# Fitting a nanobody to a helical face of a phage protein

The site on this phage protein posed a mixed chemical problem. Its largely helical surface placed oily leucine, methionine and phenylalanine side chains beside charged ones, so a binder had to cover the former while leaving the latter with water or a polar partner. All structures were computed, and the outcomes were predictions drawn from those models, not measurements.

Target: MSNTETMTKTSFADYVATQDARNTIQLNIRKYCLMLCDALLMDIERQHPNSGYKFFIEEGRKYHKIVMTDCGGSNSVHAFVDKKTGEVFKPASWKAPAKIVRYNLLSIESREQCFERADWAGGYLYVR

Starting nanobody: QVQLQESGGGLVQPGGSLRLSCAASGDISRFSVVGWYRQAPGHQRELVAVKGSSPYTDYTESVKGRFTISRDNARKMVYLQMNSLKPEDTAVYYCNALVLRRGGSLIKVYEYWGQGTQVTVSS

Here is the predicted structure of the unmutated complex.
């Protein structure tokens, strides 16, 4: 329907282009969430080899939850990531993030700091 | 150092299947996230499928249910099984790998790309 090469209606073409950009952003945020899970695993395995800990994404309506499974199989929320903005939050509860943004996975500098400082215990998510 | 080489592309009719392979050489035991991207003429390179170390995978909407990414760490291989192929799947497909390395207390991310393999879906 939308076609940037023709004399089409601008508002319809703008709508389609906006939707494609949002889909691309959301897929990249998921990719960065997977990278965060692996960075956290690398962090704990350096300190506690063969720990048995795991990290995975649980997709919610607004957020990806970065979920940590301990060696006993218990789950806890490590972080929340907004599916549309890439903003990273520490948890306030199982269901909700804290309000203050700690990192943004769509910002190159912030994303690099997040990965470099990834800490399985969550220290990097606190405002000092 | 990591090097990636794709294979398995070719010409296939609509509805057909192809399996792309990506052979990695070098220090790949520390792959974090692997993926497949594609680029059609006149378009930007787009992420098609991604897989982390965990069982979690993700796909762009247009290929969900048709494409499956997998990896074999022992053989240093990444795969993309493509079923029910459509003309809009025609593109150069690139293997991509992200590798985490520890430098002291910090984690660094390195990205590697293959050279690409052409997939053409046409009658």

Numbering is sequential along each chain, not by an antibody scheme. Residues belong to the nanobody unless marked as the target's.

## Variant 1

Serine 32 was changed to proline and glycine 52 to threonine. In CDR1, Ser32 had hydrogen-bonded to target Asp38; in CDR2, Gly52 had grazed target Leu34 and Asp38.

The modelled interaction got weaker, and both replacements were dropped. Thr52 met target Leu34 while Val33 lost it. Proline lacks a hydroxyl, and the missing bond may have contributed.

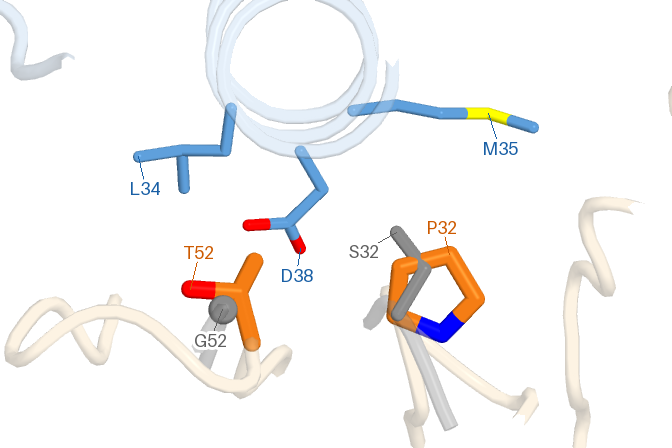
Serine 32 to proline and glycine 52 to threonine, with old side chains gray, new ones orange, and target Leu34, Met35 and Asp38 blue. Each close-up shows one of several predicted models, with close polar atoms joined by dashes; the text follows the consensus of the predictions, so the two can differ.

## Variant 2

This variant changed serine 32 to arginine and leucine 100 to tryptophan. Both originals had touched target Asp38, and Leu100 in CDR3 also covered target Ala39 and Met42.

The pair was predicted to impair binding severely and was discarded. No reliable pose emerged, so crowding by the larger side chains was only a guess.

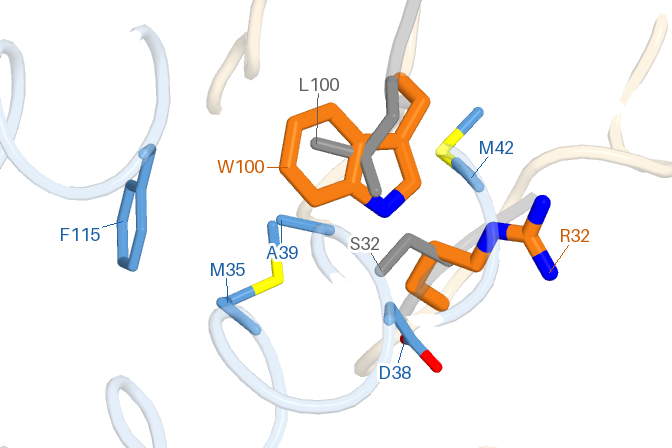
Leucine 100 to tryptophan and serine 32 to arginine, near target Met35, Asp38, Ala39 and Met42.

## Variant 3

Serine 105, which brushed target Glu116, was changed to phenylalanine.

Predicted binding stayed about level, so serine remained. The ring also only skimmed that glutamate, apparently finding little to cover.

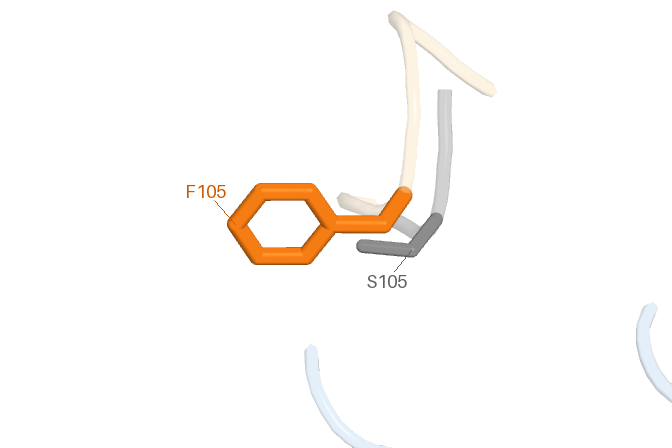
Serine 105 to phenylalanine, with no target residue near enough to show.

## Variant 4

In CDR3, valine 109 was changed to serine. The valine had rested against target Met35 and Phe115.

The modelled interaction got much stronger, and this became the working design. Ser109 scarcely reached target Phe115. Elsewhere, Phe31 gained contact with target Asp38 and Leu41, Arg30 formed a salt bridge with target Glu45, and Ser32 lost its hydrogen bond. Removing the branched side chain may have let the loops settle better.

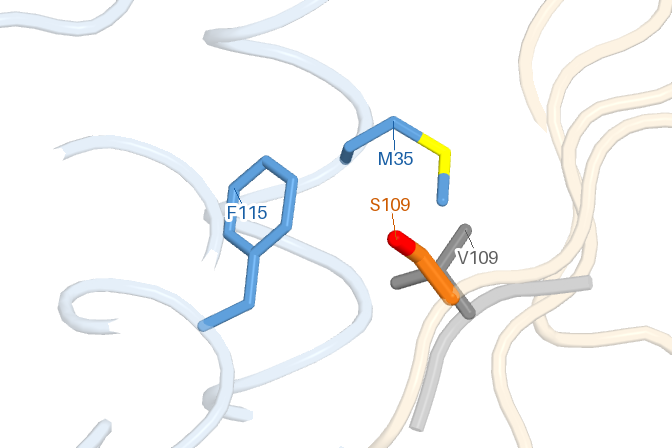
Valine 109 to serine, beside target Met35 and Phe115.

## Variant 5

CDR2 received two replacements, tyrosine 56 to phenylalanine and tyrosine 59 to leucine. Tyr56 had leaned on target Leu34, while Tyr59 grazed target Leu27.

Expected to be a weaker binder, the variant was set aside. Both contacts persisted, and gains elsewhere accompanied losses at Arg30 and Phe31, leaving no clear explanation.

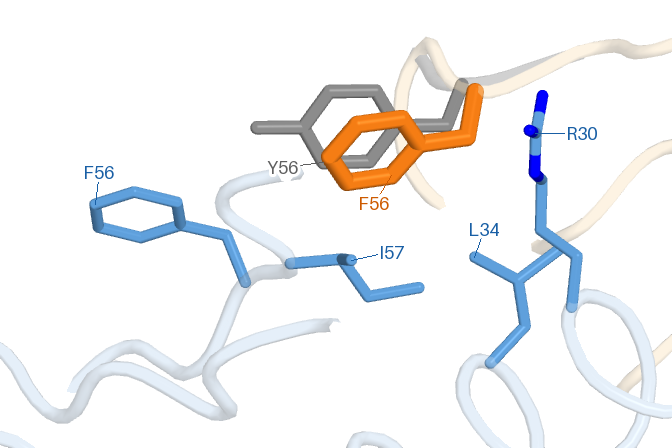
Tyrosine 56 to phenylalanine, among target Arg30, Leu34, Phe56 and Ile57.

## Variant 6

The replacements were glycine 52 to alanine, leucine 106 to lysine and glutamate 111 to methionine. Gly52 had skimmed target Leu34, Leu106 lay against target Glu116, and Glu111 formed a salt bridge with target Lys31.

Together they were predicted to impair binding, and none was kept. Ala52 gained packing, but Lys106 hardly met target Glu116, and neutral Met111 could not sustain the salt bridge, a plausible cost.

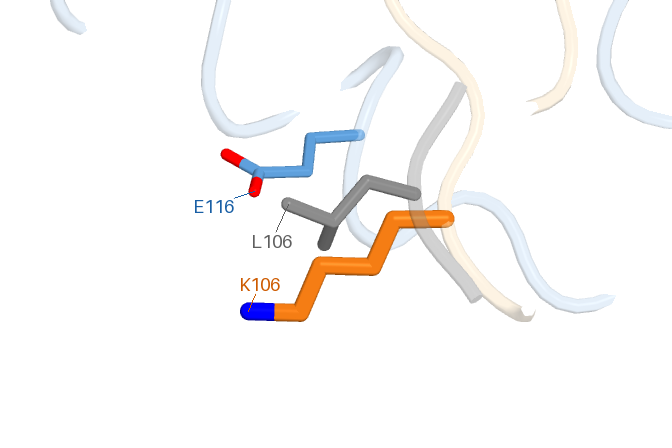
Leucine 106 to lysine, near target Glu116.

## Variant 7

Leucine 98 was changed to asparagine and glycine 103 to arginine. Leu98 had contacted target Lys31, Tyr32 and Met35; Gly103 had no lasting partner.

The modelled interaction got stronger, and both entered the working design. Asn98 retained only target Met35, and Arg103 found no regular contact. Ser32 regained its bond to target Asp38 and Glu46 bonded to target Thr24, although Phe31 lost packing. A polar amide may have suited the nearby target lysine, but neither replacement was tested alone.

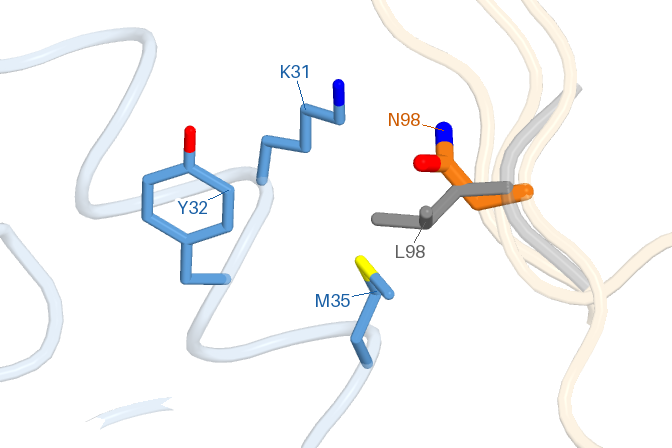
Leucine 98 to asparagine, beside target Lys31, Tyr32 and Met35.

## Variant 8

Leucine 100 was changed to glutamine and serine 109 to lysine. Leu100 had spanned target Met35, Asp38, Ala39 and Met42, while Ser109 lightly touched target Met35, Glu112 and Phe115.

This was expected to be a much weaker binder and was dropped. Gln100 hydrogen-bonded to the backbone of target Met35 but packed only against target Met42. Lys109 pressed on target Met35 and Phe115, near the positive target Arg111. Lost hydrophobic cover and charge repulsion could both have hurt.

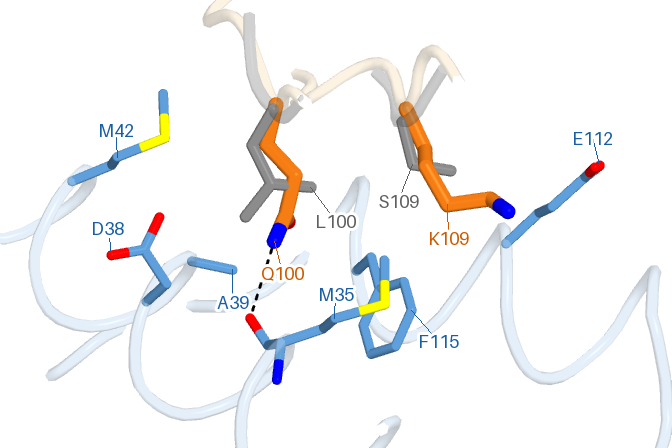
Leucine 100 to glutamine and serine 109 to lysine, near target Met35, Met42 and Phe115.

## Variant 9

This variant combined tyrosine 56 to leucine, leucine 100 to proline and leucine 106 to lysine. The originals had touched target Leu34, the target helix from Met35 to Met42, and target Glu116, respectively.

The modelled interaction got weaker, so the working design stood. The pose shifted: Leu56 met target Phe56, Pro100 kept only target Met42, and Ser32 and Glu46 lost their hydrogen bonds. Proline may have distorted CDR3.

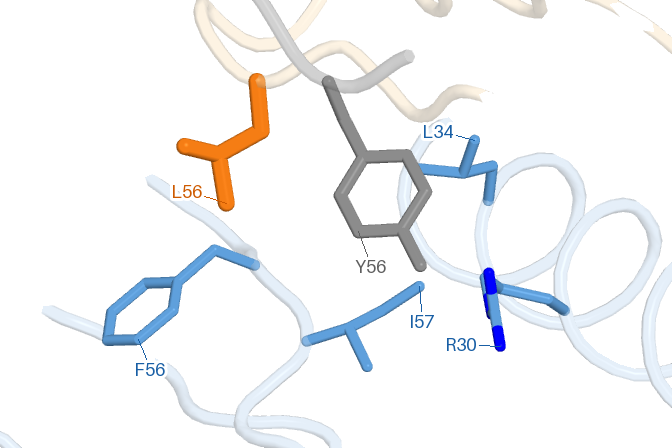
Tyrosine 56 to leucine, among target Arg30, Leu34, Phe56 and Ile57.

## Variant 10

Arginine 30 was changed to tyrosine, serine 54 to glycine and serine 105 to glycine. By now the first two had no consistent target contact, and Ser105 merely brushed target Glu116.

The combination was predicted to improve binding and became the working design. None of the new residues engaged the target steadily, so contacts did not explain the gain.

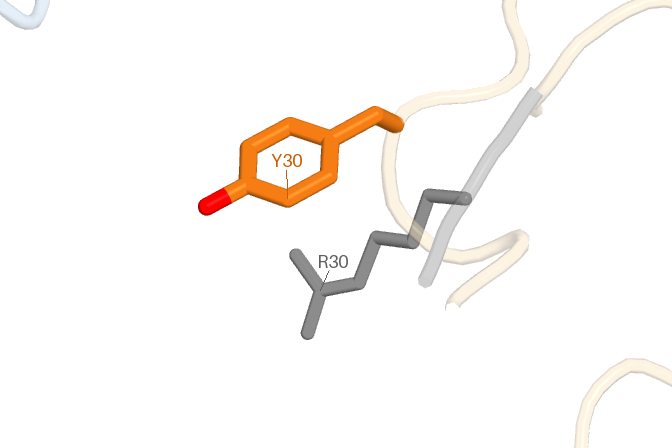
Arginine 30 to tyrosine, with no target residue within drawing range.

## Variant 11

Asparagine 98 was changed to leucine and serine 109 to phenylalanine. Asn98 had rested on target Met35, and Ser109 now lay against target Phe115.

The modelled interaction got far weaker, and neither was kept. Both larger side chains touched more of the target, yet target Lys31 lost its hydrogen bond from Asn96 and its salt bridge with Glu111. The extra packing apparently did not repay those losses.

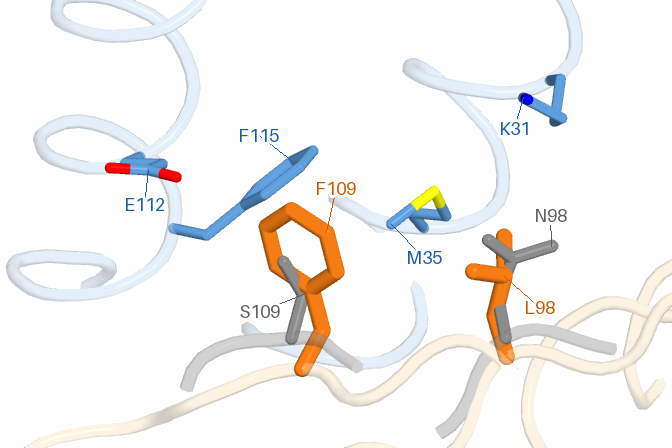
Serine 109 to phenylalanine and asparagine 98 to leucine, near target Lys31, Met35, Glu112 and Phe115.

## Variant 12

The replacements were asparagine 98 to leucine, glycine 105 to serine and serine 109 to valine. Asn98 and Ser109 had touched target Met35 and Phe115 respectively, while Gly105 had no fixed partner.

This return to starting residues was predicted to impair binding greatly and was rejected. Leu98 and Val109 both met target Met35, and the same polar links to target Lys31 vanished, again suggesting that hydrophobic bulk here disturbed the fit.

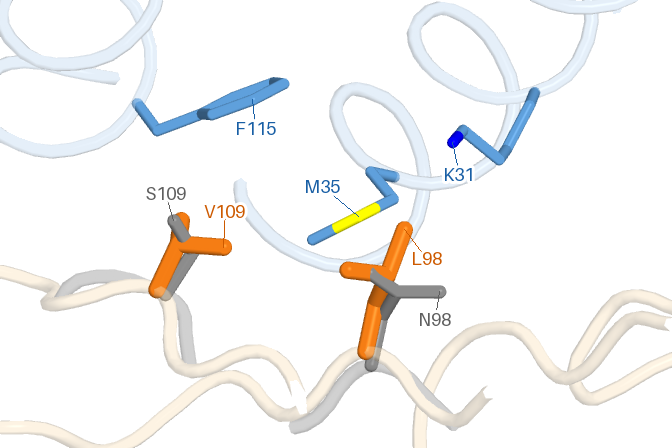
Asparagine 98 to leucine and serine 109 to valine, beside target Lys31, Met35 and Phe115.

## Variant 13

Asparagine 96, which hydrogen-bonded to target Lys31, was changed to threonine.

Predicted binding was essentially unchanged, and asparagine stayed. Thr96 made no persistent contact, so losing this bond alone probably did not explain the previous two outcomes.

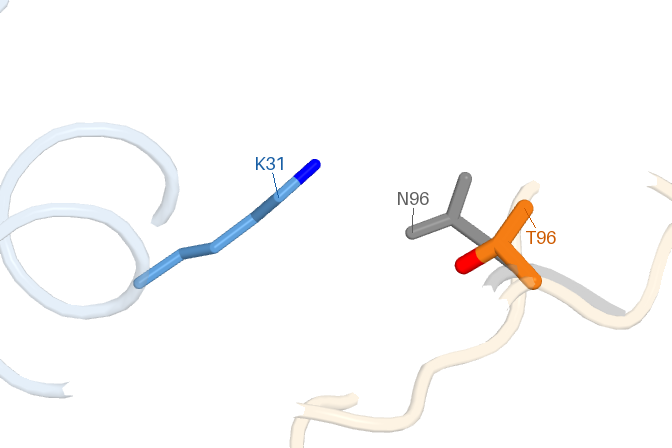
Asparagine 96 to threonine, near target Lys31.

## Variant 14

Leucine 100 was changed to alanine, arginine 102 to glutamine and lysine 108 to glycine. Leu100 had covered the target helix around Ala39, Arg102 lay against the like-charged target Arg46, and Lys108 formed a salt bridge with target Glu116.

The result, expected to be a far weaker binder, was discarded. Ala100 kept only target Asp38, the salt bridge disappeared, and Ile107 and Ser109 lost packing. These losses likely outweighed any relief from repulsion.

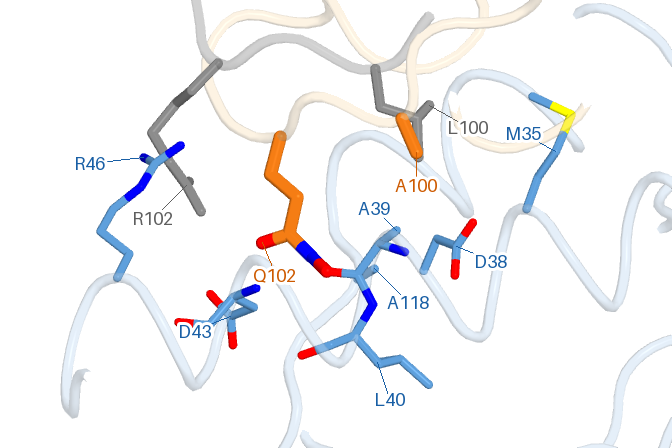
Leucine 100 to alanine and arginine 102 to glutamine, near target Met35, Asp38, Asp43 and Arg46.

## Variant 15

Isoleucine 107, seated against target Ala39 and Met42, was changed to phenylalanine.

This alone was predicted to impair binding sharply, so isoleucine was retained. The ring touched target Met42 and Asp43 but left target Ala39, and Ser109 lost target Phe115. Shape seemed to matter more than hydrophobicity alone.

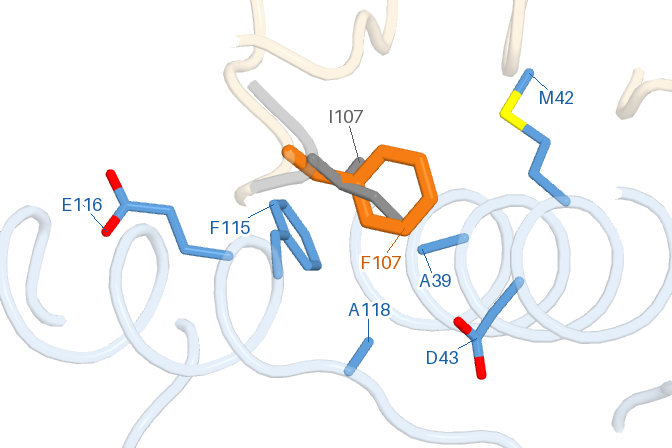
Isoleucine 107 to phenylalanine, among target Ala39, Met42, Asp43 and Phe115.

## Variant 16

Tyrosine 59, in faint contact with target Leu27, was changed to phenylalanine.

The modelled interaction held about steady, and the working design was unchanged. Phe59 kept the faint contact and Glu61 reached target Asn23. The hydroxyl appeared to contribute little.

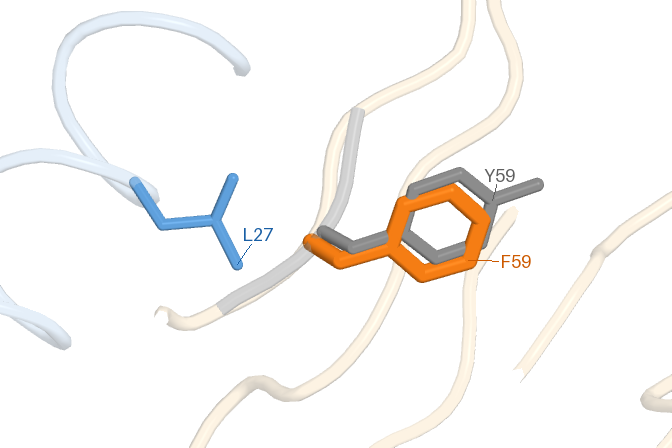
Tyrosine 59 to phenylalanine, beside target Leu27.

## What the predictions favored

The best design was variant 10, expected to be a much stronger binder than the start. It carried Tyr30, Gly54, Asn98, Arg103, Gly105 and Ser109.

Final nanobody: QVQLQESGGGLVQPGGSLRLSCAASGDISYFSVVGWYRQAPGHQRELVAVKGSGPYTDYTESVKGRFTISRDNARKMVYLQMNSLKPEDTAVYYCNANVLRRRGGLIKSYEYWGQGTQVTVSS

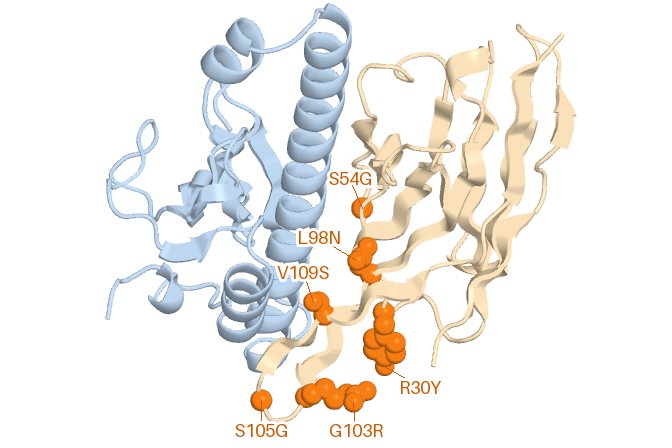
The final complex, with the target pale blue, the nanobody pale orange and side chains differing from the start as orange spheres.

The predictions favored medium-sized aliphatic side chains, Leu100 and Ile107, over target Ala39 and Met42. Val33, Leu47 and Tyr56 extended the packing across target Leu27, Leu34 and Met35. Beside target Phe115 they favored a small serine at 109, the only gain traced to a single replacement; polar Asn98 was supported only in combination.

Target charges had polar partners in the best model: Ser32 and Ser53 for target Asp38, Tyr37 and Glu111 for target Lys31, Asp58 for target Arg30, and Lys108 for target Glu116.

The predictions disfavored phenylalanine at 107 and valine at 109, along with combinations that replaced Leu100, enlarged Ser109 or removed the salt bridges at 108 or 111.